The target is RNA 2',3'-cyclic phosphodiesterase from Sellimonas intestinalis: MGYWASFIALDLEKIEANKIVREMKDKLKKYNNIISWHNPNYLHLTLNYFDWLEETQIGIIEKLLTEVQNKIPDKILIKDEIICIGGNENKYVALEIDKKNLIPLKKDMDTLLIKHRIDYKIQEFRPHISLGRIKKGSLIKLKNIEQAIGVKGISLYESKEYSISIMSRCKQYNKK

The starting binder was a nanobody (VHH) of 112 residues: EVQLVESGGGLVQAGGSLRLSCVASGITASELTVAWYRQPPGNERDWVATILPDTNKYADSVKGRFTVSRDNAKNTLYLQMNSLEPEDTATYYCWDVLRQIWGQGTLVTVSS

Folding the sequences together gives this model.
Amino acid sequence: MGYWASFIALDLEKIEANKIVREMKDKLKKYNNIISWHNPNYLHLTLNYFDWLEETQIGIIEKLLTEVQNKIPDKILIKDEIICIGGNENKYVALEIDKKNLIPLKKDMDTLLIKHRIDYKIQEFRPHISLGRIKKGSLIKLKNIEQAIGVKGISLYESKEYSISIMSRCKQYNKK
Amino acid sequence: EVQLVESGGGLVQAGGSLRLSCVASGITASELTVAWYRQPPGNERDWVATILPDTNKYADSVKGRFTVSRDNAKNTLYLQMNSLEPEDTATYYCWDVLRQIWGQGTLVTVSS
């Protein structure tokens, strides 16, 4: 058995994430009719995406998440632009994230998944925080102010139709 | 410093074959996880194939026609392209998955 559309992501500090979403809703106020905003309680930065995970692979991933706890950065840097990501059919408004302090963690996660033969979507690492889906054909690009956001931990998420949640079988792995 | 240099591109008629090379320096080829990408003229880069430790993966559009391999003695990774079609025309890149490093690319043109 297994799970469709799962991903490993950094969990963001909830209070800070909610503040940032409120700021972005205000800044993007004139676009509100074309944005379907994500739930700020599940704001995240994806590291690895899986089209399909077997049940047995979930246990392996849980162990891997434990191994990387001491490599999770305390904060990540939101860059100075609000951008659109994705294609015409699945487009998102997002905050671009500086990848400098994430490269070591990303490399470790990729190495561990490849070593354990867990199939994931191998693609160029373009870290971002998705804020919401946008209407087909829309373009949003605005200047923003660079700011840091705290990282709470790392989790395995599942994406069910019209929702995103931490996989109920998995613990959320908070930093110490 | 890790570097990847592609070569072997050129002009070939439809139905023909080419072998592309990706020569690694600063790292042994046996330690690499490499993906081949291609960028058709005026388009974004598309994934072609990935060399993994025990297996290889291919895009549906090239499966059965393209093969990846490595030669550790020459510190080189290969993309063997057979039964080429005009839509295979692109600049081909090798990409180090773990280090996020691209080669400079090699142009393949397939004429009808």
């Amino acid at each position: 058995m297994g799970y469709w559309a799962s991903f490993i992501a950094l969990d963001l500090e909830k209070i800070e994430a909610n503040k940032i979403v409120r700021e972005m809703k205000d800044k993007l106020k004139k676009y509100n009719n074309i944005i379907s905003w994500h739930n700020p309680n599940y704001l995240h930065l994806t590291l690895n995406y899986f089209d399909w995970l077997e049940e047995t692979q979930i246990g392996i991933i849980e162990k891997l998440l434990t191994e990387v706890q001491n490599k999770i950065p305390d904060k990540i840097l939101i860059k100075d632009e609000i951008i659109c990501i994705g294609g015409n059919e699945n487009k998102y408004v997002a905050l671009e994230i500086d990848k400098k302090n994430l490269i070591p963690l990303k490399k470790d996660m990729d190495t561990l998944l490849i070593k354990h033969r867990i199939d994931y979507k191998i693609q160029e690492f373009r870290p971002h925080i998705s804020l919401g889906r946008i209407k087909k054909g829309s373009l949003i690009k605005l200047k923003n102010i660079e700011q840091a956001i705290g990282v709470k931990g790392i989790s395995l998420y599942e994406s069910k139709e019209y929702s995103i949640s931490i996989m109920s079988r998995c613990k959320q792995y908070n930093k110490k | 410093e890790v570097q990847l240099v592609e070569s072997g591109g050129g002009l070939v008629q439809a139905g023909g074959s080419l072998r592309l090379s990706c020569v690694a320096s600063g790292i042994t080829a046996s330690e690499l996880t490499v993906a081949w990408y291609r960028q058709p003229p005026g388009n974004e880069r598309d994934w072609v194939a990935t060399i993994l430790p025990d297996t290889n993966k291919y895009a549906d559009s090239v499966k059965g026609r393209f093969t990846v391999s490595r030669d550790n003695a020459k510190n080189t990774l290969y993309l063997q392209m057979n039964s080429l079609e005009p839509e295979d025309t692109a600049t081909y890149y090798c990409w180090d998955v773990l280090r996020q490093i691209w080669g400079q690319g090699t142009l393949v043109t397939v004429s009808s």

The site on the target comprised K107, D110, T111 and I114 in helical structure, and R117, I118, D119, Y120, I122, Q123, E124 and F125 in loops. Both chains are numbered sequentially, not by an antibody scheme. All structures and binding outcomes here were computed rather than measured.

## Mutant 1: T33Y

The first change put tyrosine in place of the binder's T33, a CDR1 residue lying against target I114. With T33Y, the binder likely ranked above the starting design. Y33 also touched I114, so the contacts left the gain unexplained, though the ring may have covered that hydrophobic side chain more fully. This mutant became the running best.

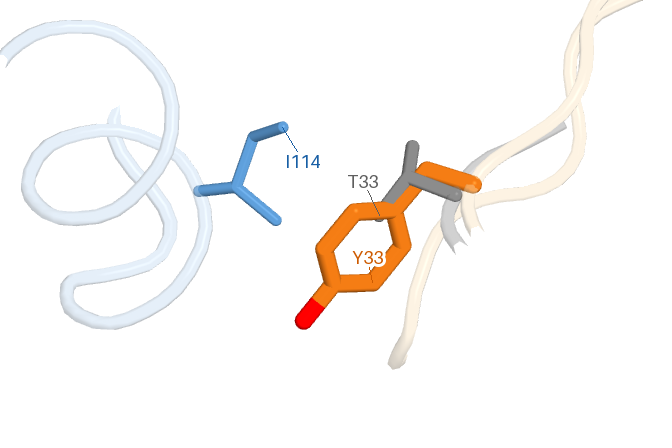
T33Y is shown with the old side chain in gray, the new one in orange and target I114 in blue. These views use one predicted model apiece and draw its polar contacts as dashes; the text goes by what most predictions agree on, which may be fewer bonds.

## Mutant 2: L52I, P53R, D54E, L98R

In the binder's CDR2, L52 touched target I122, P53 touched target I114, and D54 formed a salt bridge with target R117. In CDR3, L98 rested against target K107 and D110. For these changes, predicted binding was much lower. No reliable bound arrangement emerged, so the loss could not be traced to any contact.

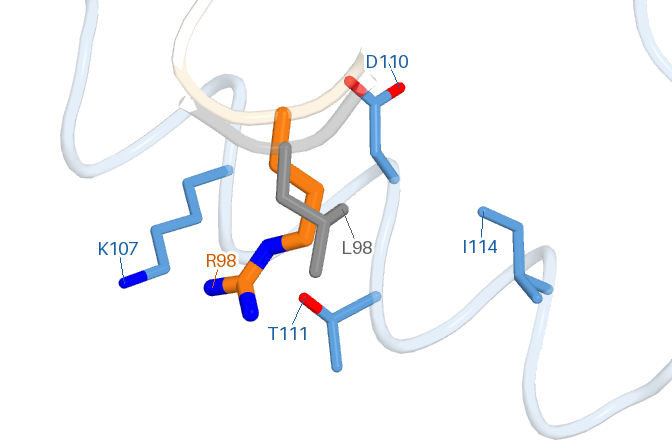
L98R is overlaid on the earlier design's pose, beside target K107, D110, T111 and I114.

## Mutant 3: L52M, P53F, K57N, V97I

Binder L52 and V97 both met target I122, while P53 met target I114 and K57 paired with target D119. The modelled effect of these changes on binding was strongly detrimental, and the binder's placement became uncertain. Crowding around the two target isoleucines and removal of the K57 charge were both plausible causes.

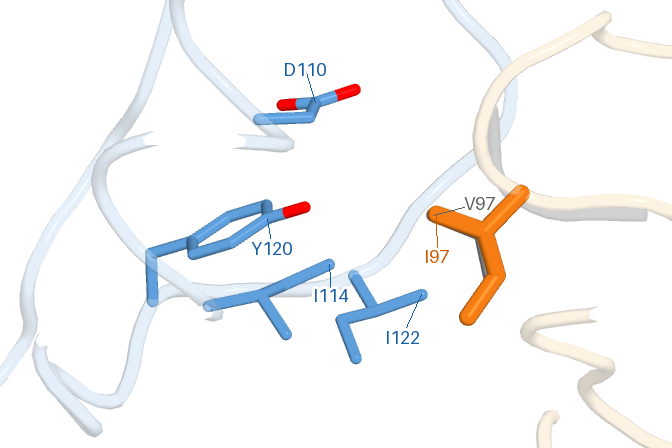
V97I is shown with target D110, I114, Y120 and I122.

## Mutant 4: R99D

The binder's R99, in CDR3, held a positive charge near the likewise positive target K107. With R99D, the binder likely ranked alongside the running best. D99 lay against K107 and formed a salt bridge with it. Exposed ion pairs compete with water, which may explain why replacing repulsion with attraction made so little difference. The running best still carried only T33Y.

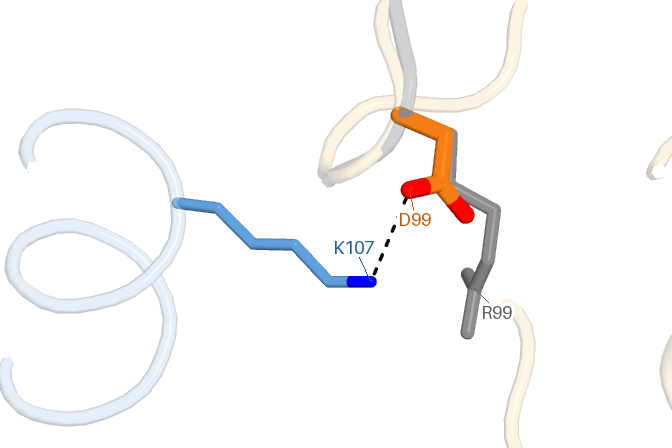
R99D is shown beside target K107.

## Mutant 5: T28P, A29V, Y33T, L52W

In the binder's CDR1, T28 and A29 had no consistent partner, while Y33 touched target I114. L52 sat against target I122. For this set, computed binding was far lower, and no dependable complex was found. Undoing T33Y probably gave up its gain, and tryptophan may have been too bulky at position 52, but neither was isolated here.

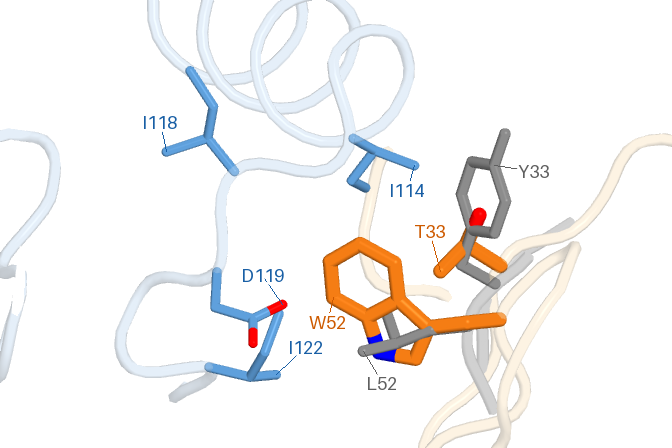
L52W and Y33T are shown with target I114, I118, D119 and I122.

## Mutant 6: Y33F, T50S, W95V, L98K

Binder Y33 contacted target I114, and T50 grazed target I122. In CDR3, W95 spanned target I122, Q123 and E124, and L98 met target K107 and D110. The predicted effect on binding was severely detrimental. The binder could not be placed with confidence. Shrinking W95 may have removed useful surface, and lysine at 98 may have repelled K107.

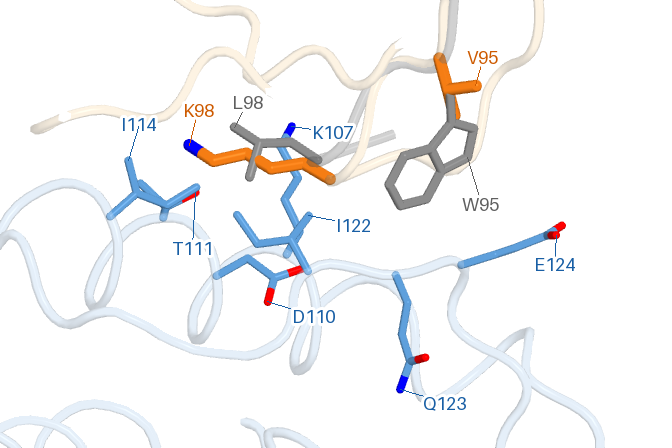
L98K and W95V are overlaid on the earlier design's pose, near target K107, D110, I122, Q123 and E124.

## Mutant 7: Y33W, K57R, L98F, Q100Y

Binder Y33 and L98 lay against the target's helix, and K57 paired with target D119. Q100, in CDR3, touched target F125 and hydrogen-bonded to its backbone. With these changes, the binder likely ranked far below the running best. Its position on the target was unresolved. Every replacement was larger, so together they may have overfilled the interface.

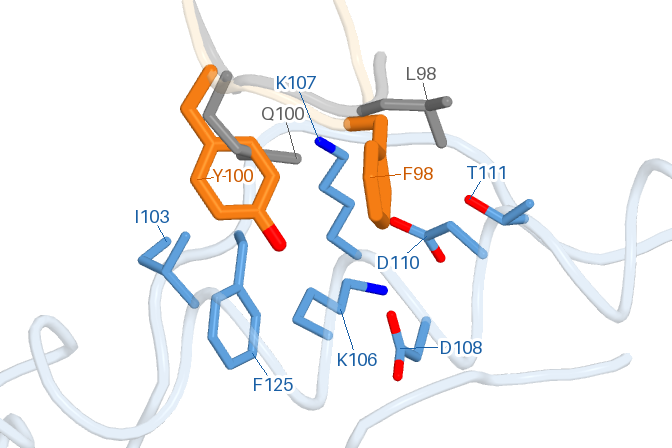
Q100Y and L98F are overlaid on the earlier design's pose, with target residues including K107, D110, T111 and F125.

## Mutant 8: Y33S, D54Y, T55R, R99D

Binder Y33 touched target I114, D54 paired with target R117, T55 had no regular partner, and R99 sat near target K107. For this combination, predicted binding was higher, and it became the running best with all four changes carried forward.

S33 only brushed I114, but Y54 lay against both I114 and R117 and hydrogen-bonded to target D119. R55 formed a salt bridge with D119, as did D99 with K107. Tyrosine offers a nonpolar ring and a polar tip, so Y54 may have taken over covering I114 while also reaching the loop. No single change could be credited, and R99D alone had appeared neutral.

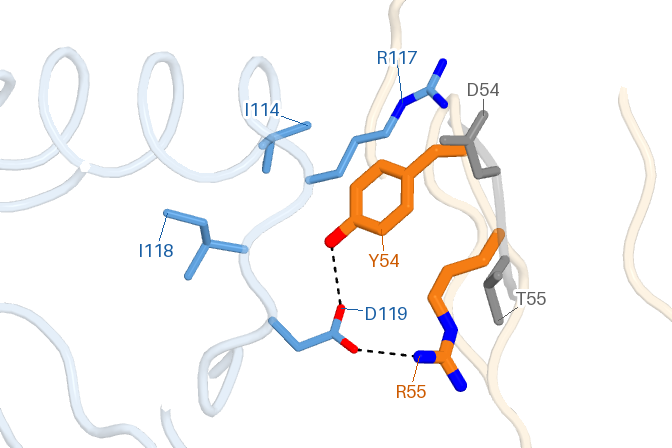
D54Y and T55R are shown with target I114, R117, I118 and D119.

## Mutant 9: R55P

Proline replaced the binder's R55, the CDR2 partner of target D119. The computed effect of R55P on binding was detrimental. P55 made no lasting contact, and neighboring Y54 lost its hydrogen bond to D119. Beyond removing the charge, proline may have reshaped the loop enough to shift the tyrosine. R55 was kept.

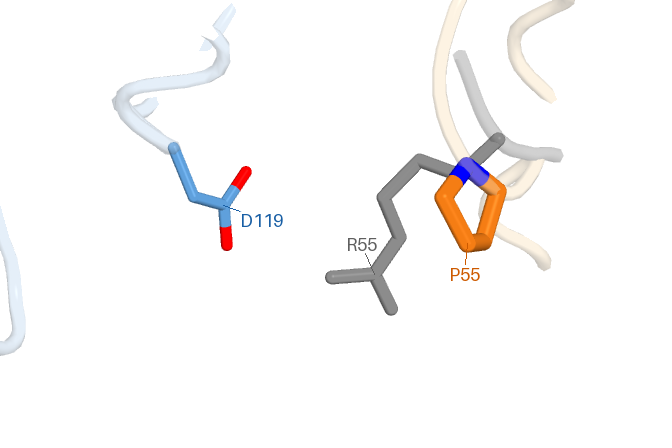
R55P is shown beside target D119.

## Mutant 10: S33N, P53Q, Y54S, Q100H

Binder P53 and, faintly, S33 touched target I114. Y54 engaged target I114, R117 and D119, and Q100 held the backbone of target F125. With these changes, the binder likely ranked well below the running best. No trustworthy pose was obtained. Polar replacements at 53 and 54 may have left I114 without a nonpolar partner.

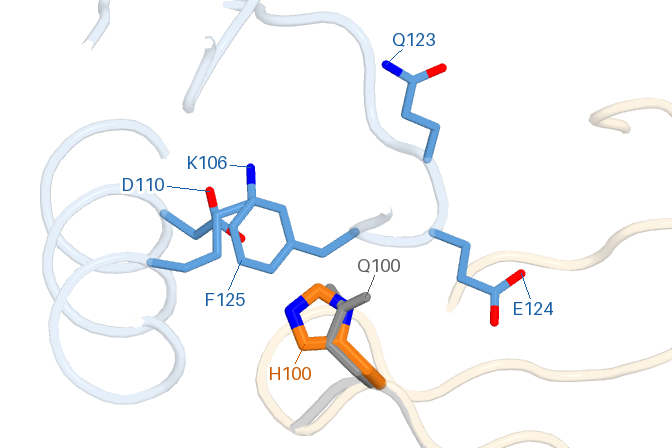
Q100H is shown with target K106, D110, Q123, E124 and F125.

## Mutant 11: Y54M

The binder's Y54 lay across target I114 and R117 and hydrogen-bonded to target D119. For Y54M, modelled binding was much lower. M54 retained only the contact with R117. Hydrophobic character alone was apparently insufficient, since methionine has neither a broad, rigid ring to cover I114 nor a hydroxyl to offer D119.

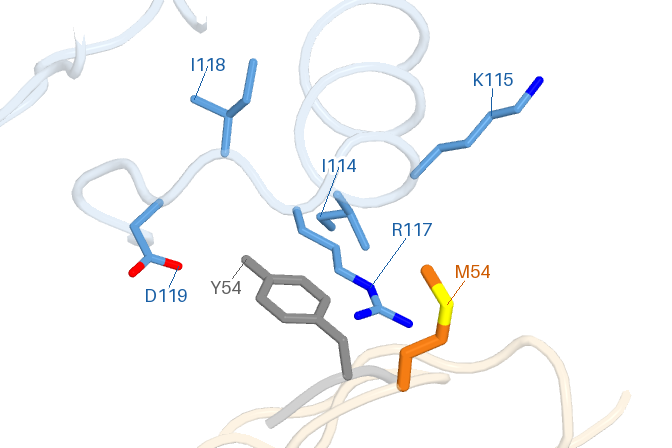
Y54M is shown with target I114, K115, R117, I118 and D119.

## Mutant 12: Y54R

Arginine next replaced the same binder tyrosine, which linked target I114, R117 and D119. The predicted effect of Y54R on binding was strongly detrimental. R54 found no stable contact with the target. Although arginine could in principle pair with D119, repulsion from target R117 and the binder's own R55 may have turned it away.

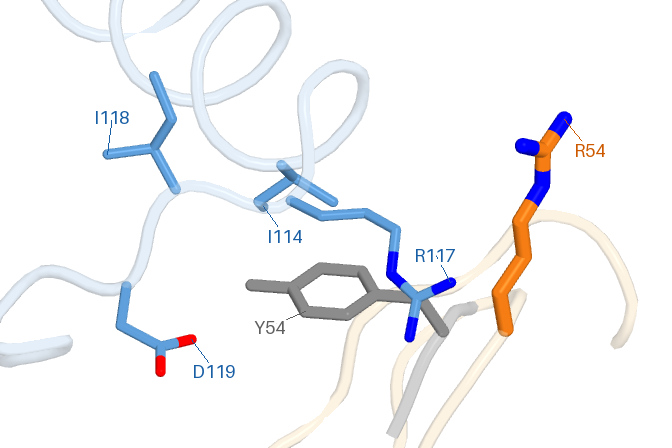
Y54R is shown with target I114, R117, I118 and D119.

## Mutant 13: L52I, Y54D, L98I, D99R

Two binder leucines were changed: L52, against target I122, and L98, against target K107 and D110. Y54, which engaged target I114, R117 and D119, and D99, which paired with K107, reverted to their starting residues. With these changes, the binder likely ranked far below the running best.

I52 touched I114 instead of I122, and binder P53 lost its contact with I114. D54 regained the salt bridge with R117, I98 additionally reached target T111, and R99 had no steady partner. Loss of the tyrosine was a probable contributor, given the two single changes at 54.

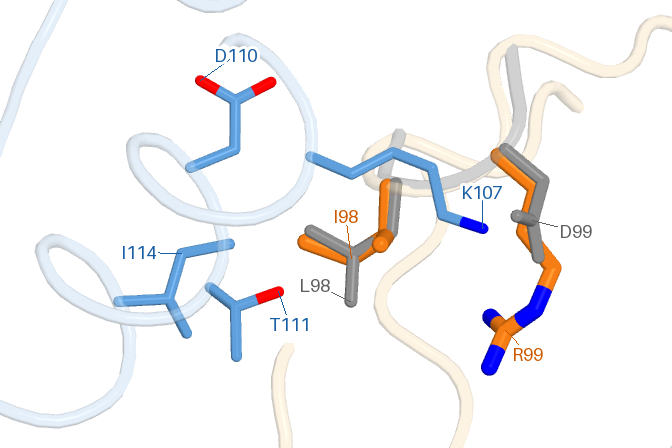
L98I and D99R are shown with target K107, D110, T111 and I114.

## Mutant 14: T50W, R55Y, K57R, L98F

Binder T50 and K57 made glancing contact with target I122 and Y120, respectively. R55 paired with target D119, and L98 met target K107 and D110. For these changes, expected binding was far lower, and the complex could not be modelled reliably. Losing the R55 charge or adding bulky rings could each have contributed.

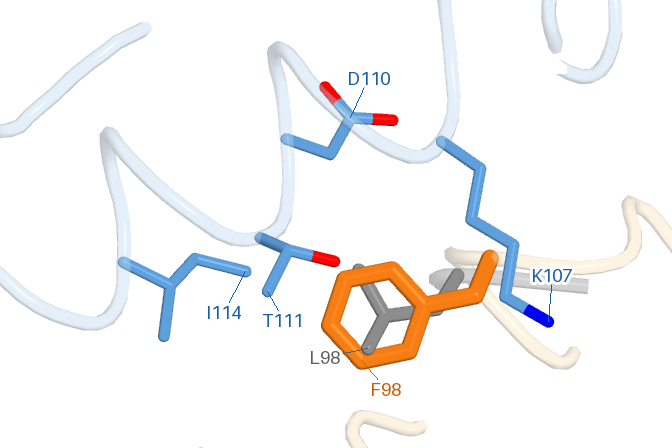
L98F is shown with target K107, D110, T111 and I114.

## Mutant 15: L52I, P53F, Y54N, R55G

In this stretch of the binder's CDR2, L52 touched target I122 and P53 touched target I114. Y54 covered I114 and target R117, and shared target D119 with R55. The computed effect on binding was severely detrimental. I52 and F53 kept their predecessors' partners, but N54 touched only R117, G55 made no consistent contact, and binder W95 lost I122. Giving up the ring and the links to D119 probably accounted for part of the drop.

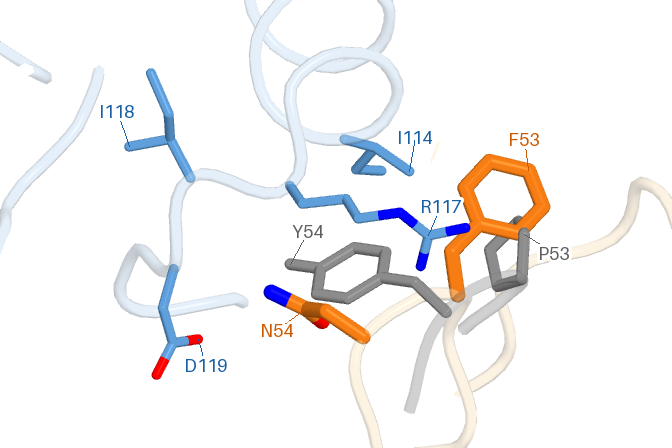
Y54N and P53F are shown with target I114, R117, I118 and D119.

## Mutant 16: L98F

The binder's L98, which rested on target K107 and D110, was now changed alone. With L98F, the binder likely ranked below the running best. F98 kept both partners and added target T111 and I114, so the contacts did not explain the decline. The rigid ring may have fitted the helix less comfortably despite touching more of it.

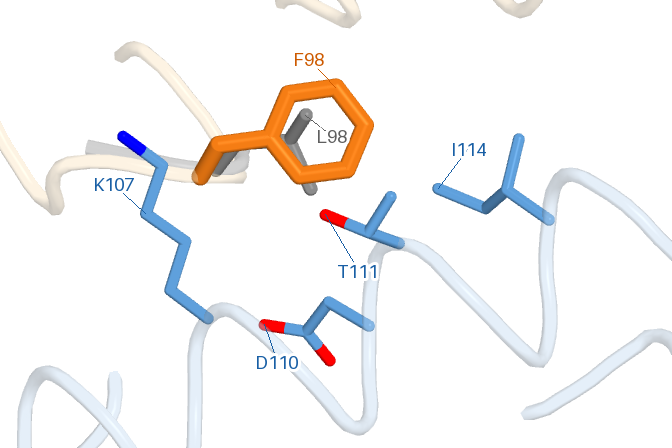
L98F is shown beside target K107, D110, T111 and I114.

## Mutant 17: W95F

The binder's W95 stretched along target I122, Q123 and E124. For W95F, predicted binding was lower. F95 still met Q123 and E124 but no longer reached I122, suggesting that tryptophan's larger ring system was better able to span this loop. W95 was kept.

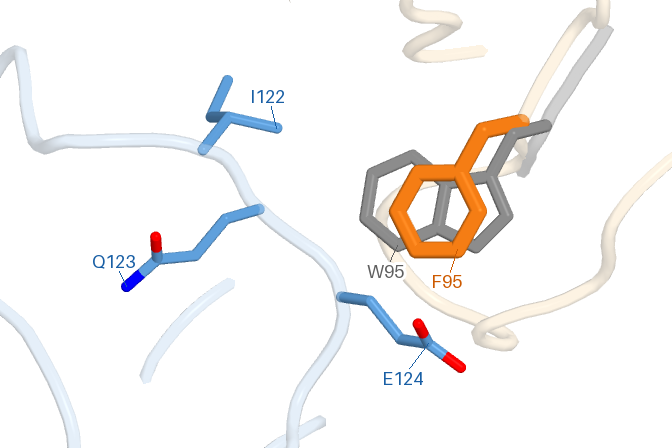
W95F is shown with target I122, Q123 and E124.

## The resulting design and its interface

Mutant 8 was the best overall, differing from the start by T33S, D54Y, T55R and R99D. It was predicted to bind far better than the starting nanobody, with moderate confidence in its modelled interface.

Its sequence was: EVQLVESGGGLVQAGGSLRLSCVASGITASELSVAWYRQPPGNERDWVATILPYRNKYADSVKGRFTVSRDNAKNTLYLQMNSLEPEDTATYYCWDVLDQIWGQGTLVTVSS

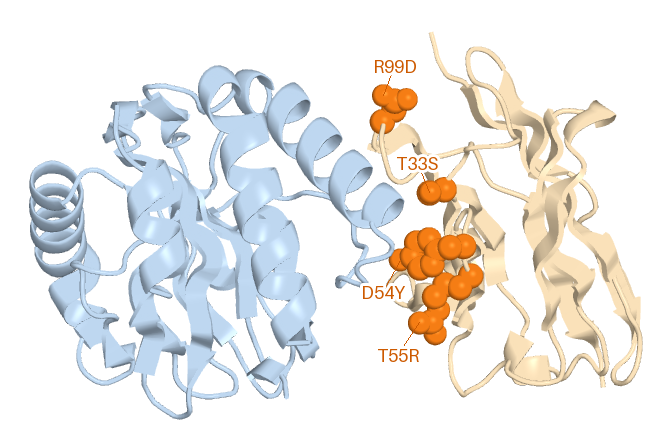
The whole final complex is shown with the target in pale blue, the binder in pale orange and the side chains that differ from the start as orange spheres.

The predictions favored a binder whose CDR2 covered target I114 and R117 while engaging target D119. Tyrosine at binder position 54 had the clearest support, offering a ring for packing and a hydroxyl for hydrogen bonding. Arginine at 55 supplied a positive partner for D119. Along the target loop from I122 to E124, the binder fared better with tryptophan at 95 than with a smaller ring, and against target K107 and D110, leucine at 98 outranked phenylalanine. Aspartate at 99 complemented K107, though it brought no evident gain alone.

The binder's nonpolar L52 and V97 met target I122, P53 met target I114, Q100 hydrogen-bonded to the backbone of target F125, and framework W102 engaged target E124. None was changed alone, so their individual requirements remained uncertain.

The predictions argued against methionine or arginine at binder position 54, proline at 55, and combinations that put several bulkier side chains into the interface. They favored keeping snug nonpolar contacts around target I114 and I122, with a hydrogen bond donor and a positive charge directed at target D119.